The surface covered by this nanobody spans a short helix, neighboring strands and several loops of its target, a cupin domain from Actinomycetota. All structures and binding effects described here come from computation, not experiment.

Target sequence: MTEILDLSRTYLHLNESGAEQLPVDDQFWERVISGALPLPGWLVAVFEFPEADDGEQGDSEMHPLGDEVHLCLSGAMSAVLEYDTGTKVIDFAAGEACQVPRGTWHRLVARQPSRIVSFTFGTGTEHRAAG

Starting nanobody: EVQLVESGGGLVQPGGSLRLSCAASGRTEGIKAVGWFRQAPGQEREFVALIVIPSGYTDYSDSAKGRFTISRDNAKNTVYLQMNSLKPEDTGVYFCAAAVFDPHPRIYWGQGTQVTVSS

Modelled complex:
């Protein structure tokens, strides 16, 4: 059945031939915390950064088995990439996307109120304090 | 960047009660759910109870229903597990876990607190 989705309230998990809808409700969080929500493919979701500098103090993450793409729907975003030799900041704004290659430690920071679409192959994701 | 510290475990006789606490510190604003899990020696960690933070929705494992109650104190960033009518089968290390989704699911775990139910 064809329907309109609000991807900030219902994420999509992409499999080989289609998309599974994941409503972000009480049962979603129950599945997350219990480990009963395996996501072996791509997750597509909208995230909101309601104020400037959202993400500045967040953890960094790294996806060892797949890339990640963030499309800026509105506002202005930065991807902060962390390398052994230092950090690199890549700015992107509405209509632009940032592709983060697998194995790259990174975090997202809003420079103003923003919304993004994330496409994440998150199998094996690791987290660490921003550095 | 979220730290969880459990407390309230101990030795208790069958039929007794304990109240476990899970105190969260750090960047707690992003916590969407808190759960209690337990693990007996040589067994897999098993779900006990959860609470979804925005809505207050709770759920329990079959073994916990009717005996355990999960609750929260938002002012103290603390979630409690009231355990009544304890049985030897409830013996194990109890862990709290906090779920954050920003922008990917992440679960933070506490260090665990020992609960021993024996006569």

Numbering is sequential along each chain, with no antibody scheme. Target residues are marked as such, and all others belong to the nanobody. Each mutant is made from and compared with the baseline, the best design so far.

Q: What does R27Q/A97F/F101Q, spanning CDR1 and CDR3, do to the starting design?

A: Predicted affinity falls, so the baseline stays. The nanobody adopts a different pose. F101 leaves a hydrophobic patch of target Y11, F28, W29, L43 and F47, and Q101 hydrogen-bonds to target W42 instead. Position 27 loses target Q57, while position 97 trades target I33 for L71. A polar residue plausibly suits that patch poorly, though no mutation is isolated.

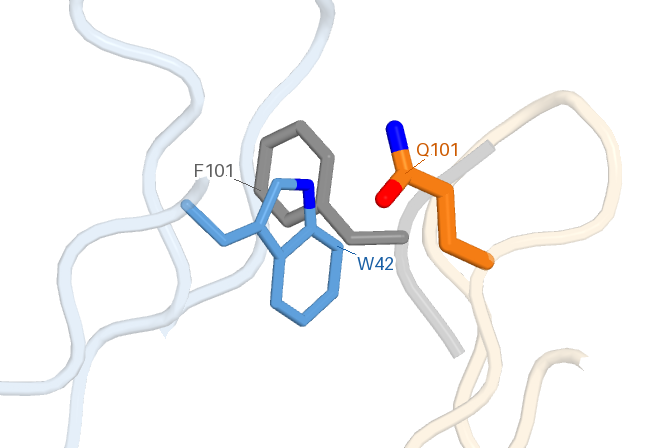
F101Q near target W42, with the old binder overlaid on the new pose (old side chain gray, new orange, target residues blue). Each close-up shows one of several predicted models, with close polar atoms joined by dashes; the description keeps to bonds found in a majority of the models.

Q: How does G26T/G30Y in CDR1 fare?

A: It is expected to enhance affinity and becomes the baseline. Neither glycine had a steady contact. Now Y30 rests against target F47 and hydrogen-bonds to target D53, while T26 grazes target Q57. The added side chains may help by covering more surface or stiffening the loop.

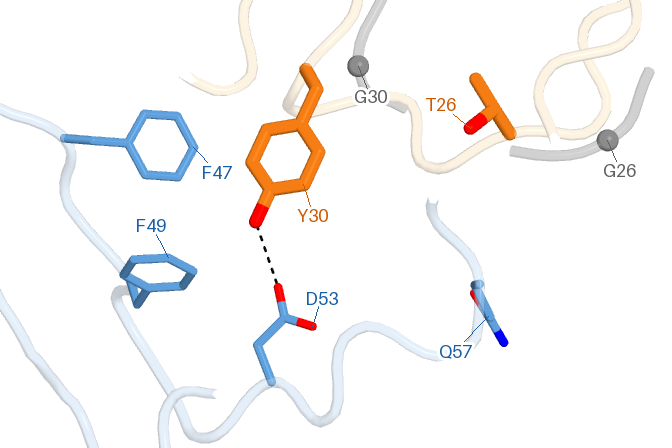
G30Y and G26T with target F47, F49, D53 and Q57.

Q: What follows from F101M/D102L/R106Q in CDR3?

A: Predicted affinity rises, and this mutant is carried forward. M101 retains the ring's contacts with target Y11, W29 and F47. D102 sat near the like-charged target E61, whereas L102 lies against target G58 and D59. Q106 meets target T125, giving up arginine's salt bridge to target E61 and hydrogen bond to target H127. Relief of repulsion may contribute, but the mutations cannot be credited separately.

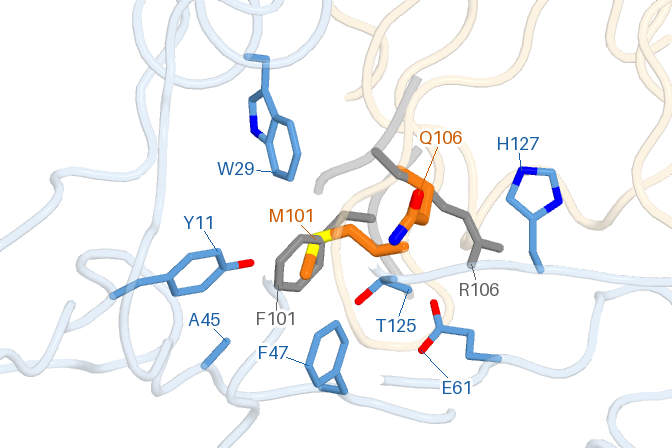
F101M and R106Q with target Y11, W29, F47, E61, T125 and H127.

Q: What happens with K32L/L102M/P103G, in CDR1 and CDR3?

A: Predicted affinity decreases sharply, and the baseline holds. K32 had touched target W29, L102 target G58 and D59, and P103 target F47, H70, L108 and S118. The mutant has no reliably modelled pose, so contacts cannot explain the result. Glycine might make CDR3 too flexible.

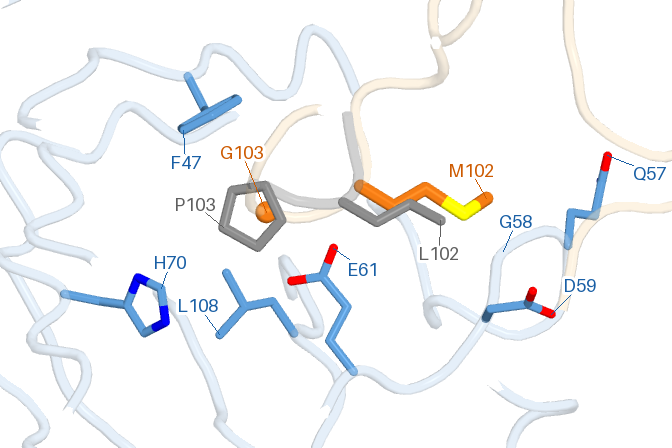
P103G and L102M overlaid on the earlier pose, near target F47, G58, D59, E61 and H70.

Q: How does S55L/I107T, in CDR2 and CDR3, compare?

A: Predicted affinity is much lower, and the mutations are dropped. Leucine cannot make the hydrogen bond from S55 to target D26 and finds no steady partner. I107 lay against target V32 and I33; threonine keeps the latter contact and hydrogen-bonds to the former's backbone. Losing the serine's bond is one plausible cost.

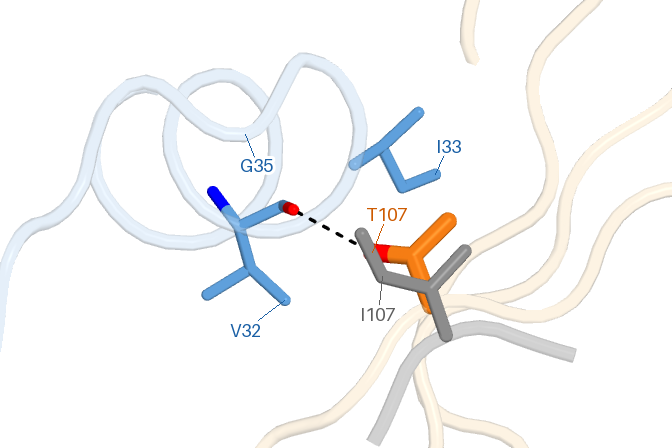
I107T beside target V32, I33 and G35.

Q: What is the effect of P103A alone in CDR3?

A: It is predicted to improve binding and becomes the baseline. Proline's contacts with target F47, H70, L108 and S118 give way to a backbone hydrogen bond with target E61. Unlike proline, alanine has a backbone NH to donate, which may explain the gain. Framework V2 also forms a backbone-to-backbone hydrogen bond with target H127.

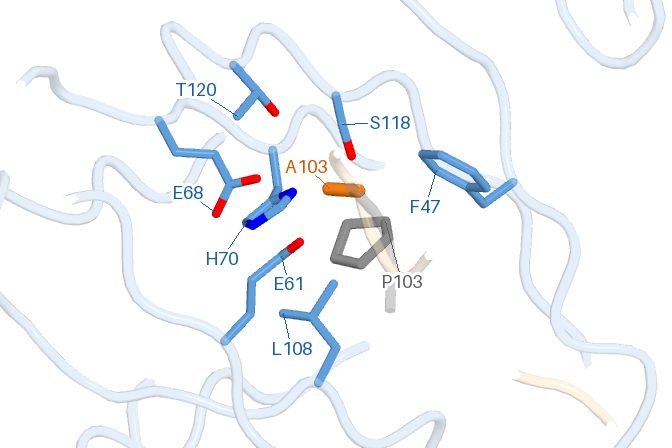
P103A with target F47, E61, H70, L108 and S118.

Q: And K32P in CDR1?

A: Predicted affinity falls steeply, leaving the baseline in place. Both residues touch target W29, so the local contact explains little. Farther away, V2 loses its hold on target H127. Proline may constrain CDR1 in a way that shifts the rest of the interface.

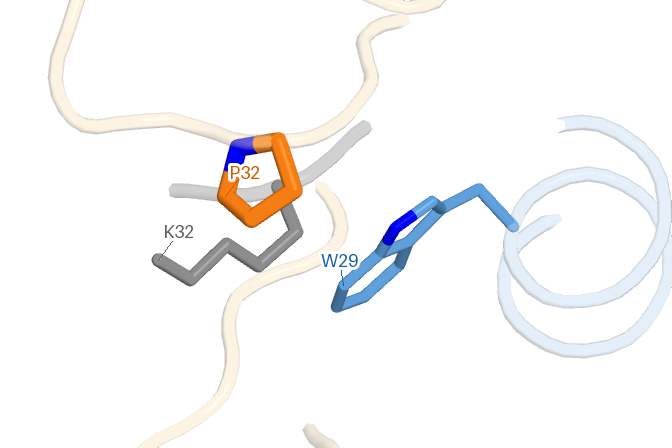
K32P next to target W29.

Q: What does A97Y/Y108R do in CDR3?

A: It is expected to reduce affinity greatly and is not kept. Y97 touches target I33, as alanine did. Y108 lay against target H127 and hydrogen-bonded to both its backbone and side chain, but arginine only brushes it. V2 loses that histidine too. A weakened grip there is a likely cause, although the bulk of Y97 may also matter.

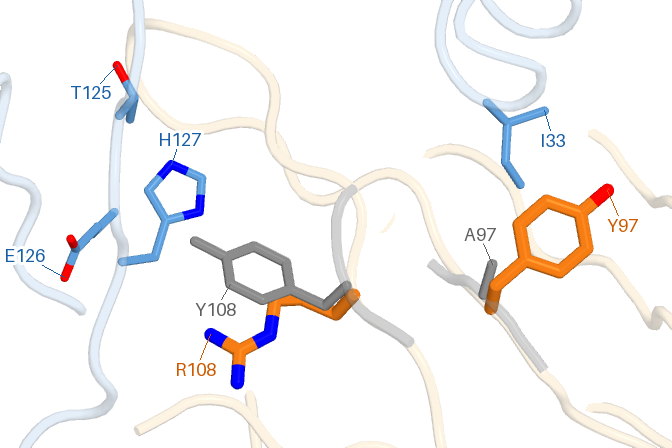
Y108R and A97Y with target I33, T125, E126 and H127.

Q: Where does Y30N/M101W/Y108M, across CDR1 and CDR3, lead?

A: Predicted affinity is far lower, so the baseline is unchanged. W101 keeps methionine's partners, reaches target V24 and hydrogen-bonds to target Y11. However, N30 loses tyrosine's contacts, by now with target G58 and D59, and both M108 and V2 let go of target H127. These losses may outweigh whatever tryptophan offers.

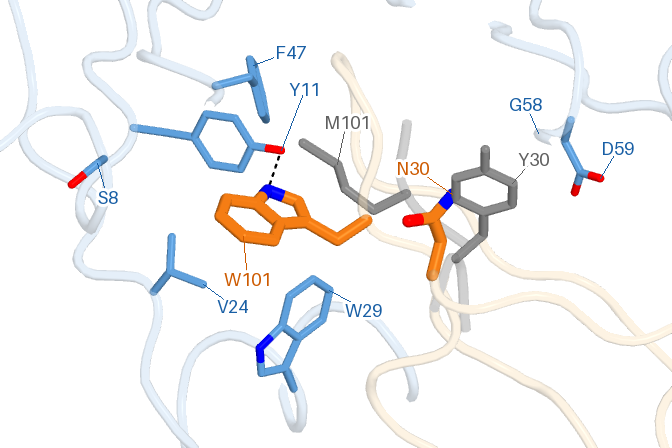
M101W and Y30N with target Y11, V24, W29, F47, G58 and D59.

Q: How does the single CDR2 mutation S55Y fare?

A: It is predicted to impair binding and is set aside. Serine's hydrogen bond to target D26 is replaced by glancing contacts with target V24, D25 and D26, and R27 loses target Q57. As with leucine, a larger side chain apparently does not make up for a well-placed hydroxyl.

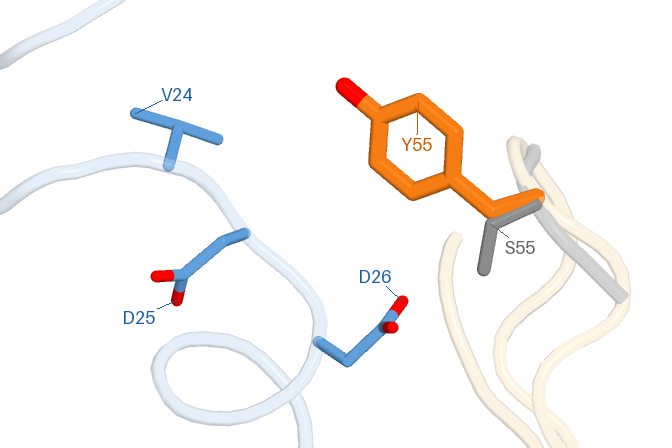
S55Y beside target V24, D25 and D26.

Q: What comes of Y30T/G35L/A103S, in CDR1 and CDR3?

A: Predicted affinity decreases greatly, and the baseline stands. The pose changes: T30 has no steady partner, position 35 moves from the edge of target I33 to target L71, and the backbone at 103 bonds to target R102 instead of E61. With the whole nanobody displaced, no single mutation can be blamed.

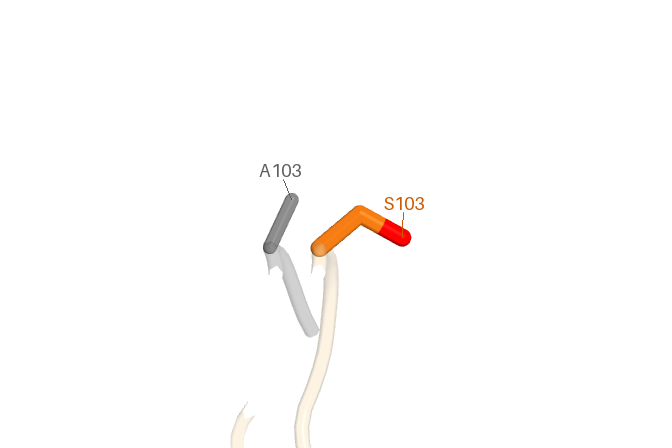
A103S, with the old binder overlaid on the new pose and no target residue close enough to draw.

Q: What about S55A/A103Y, in CDR2 and CDR3?

A: Predicted affinity is lower, and neither mutation is retained. Y103 keeps the backbone bond to target E61, contacts target F47, E68 and H70, and hydrogen-bonds to the backbone of target L108. A55 merely skims target D26. The missing serine bond fits the other results at 55, though the effect of Y103 alone is unknown.

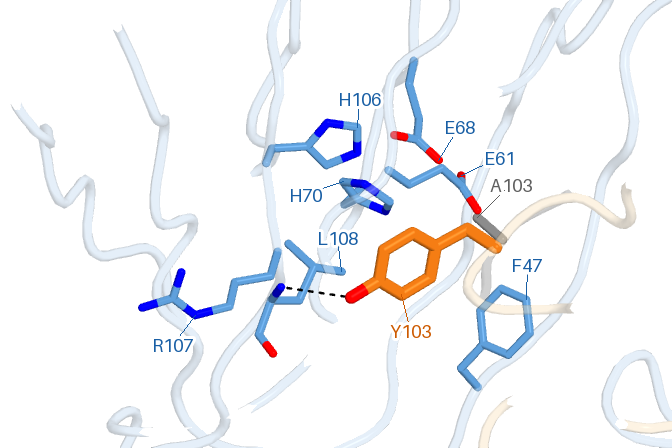
A103Y among target F47, E61, E68, H70 and L108.

Q: What does D59N do in the nanobody's CDR2?

A: Predicted affinity is about the same, so the baseline stays. Aspartate sat near the like-charged target E30, and asparagine hydrogen-bonds to it. The chemistry looks more favorable, but the contacts do not explain why no gain follows.

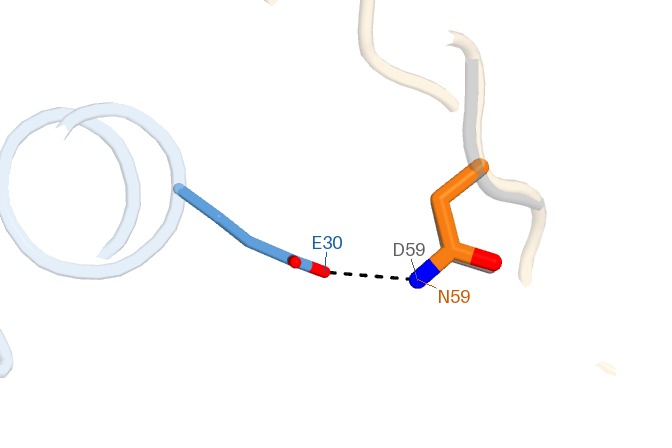
Nanobody D59N facing target E30.

Q: And D59P at the same position?

A: Again predicted affinity hardly moves, and the baseline remains. Proline removes the charge and only grazes target E30, while L50 gains a contact with target I33. Together, the two substitutions suggest that this position contributes little.

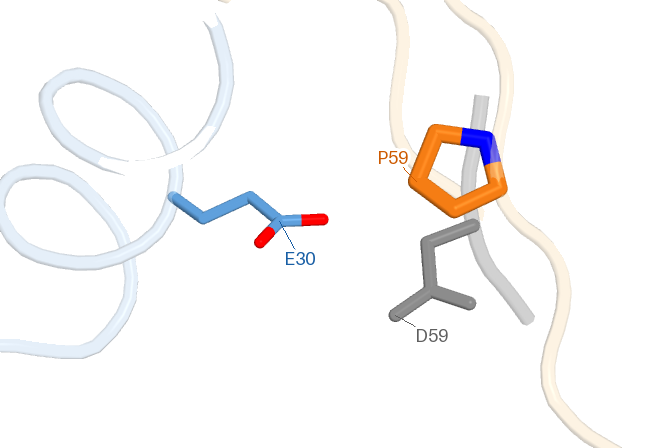
Nanobody D59P facing target E30.

Q: How does I107N in CDR3 compare?

A: Predicted affinity is essentially unchanged, and the mutation is not adopted. Asparagine gives up target V32 but still touches target I33 and hydrogen-bonds to its backbone. This tolerance of a polar residue hints that S55L was the costlier part of S55L/I107T, although threonine was never tried alone.

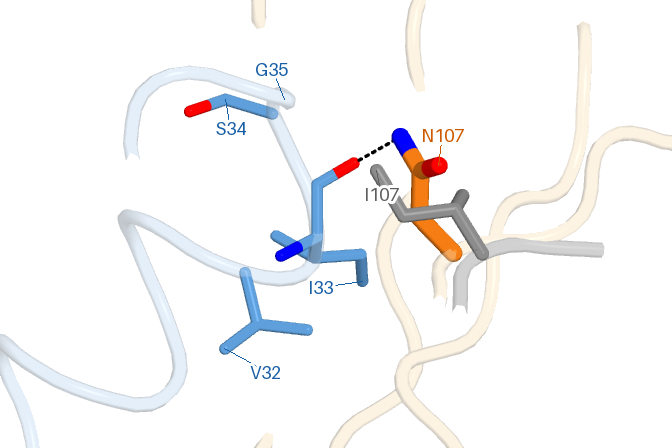
I107N beside target V32, I33, S34 and G35.

The best design overall carries G26T/G30Y/F101M/D102L/P103A/R106Q. Its interface is confidently modelled, and its predicted affinity is far higher than that of the start.

Final nanobody: EVQLVESGGGLVQPGGSLRLSCAASTRTEYIKAVGWFRQAPGQEREFVALIVIPSGYTDYSDSAKGRFTISRDNAKNTVYLQMNSLKPEDTGVYFCAAAVMLAHPQIYWGQGTQVTVSS

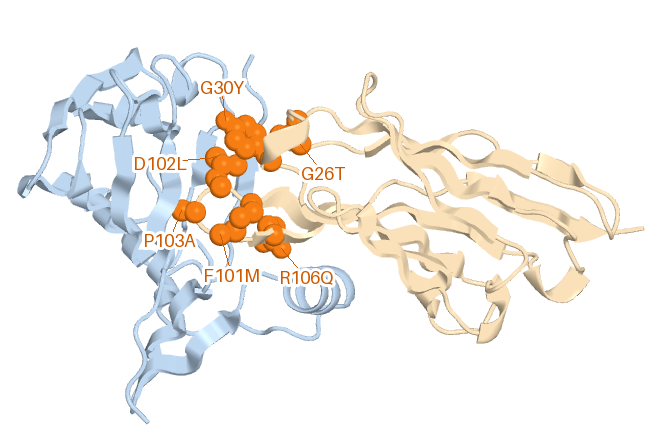
The final complex, with the target pale blue, the nanobody pale orange and side chains that differ from the start as orange spheres.

For this target, the predictions favor an interface led by CDR3. It has a hydrophobic side chain such as methionine at 101 against target Y11, W29 and F47, an uncharged residue at 102, and alanine at 103 bonding through its backbone to target E61. H104, never mutated, reaches target L39, L43 and the loop around target G122. Y108 and V2 hold target H127, and the mutants that lose this grip have much lower predicted affinity.

Outside CDR3, the predictions favor serine at 55 for target D26 and, on evidence from combined mutations only, tyrosine at 30 beside target G58 and D59. Nanobody positions 59 and 107 appear more tolerant. The predictions argue against proline at 32 or 103, replacing the hydroxyl at 55 with a nonpolar or bulky group, and adding contacts in one place at the expense of established hydrogen bonds elsewhere.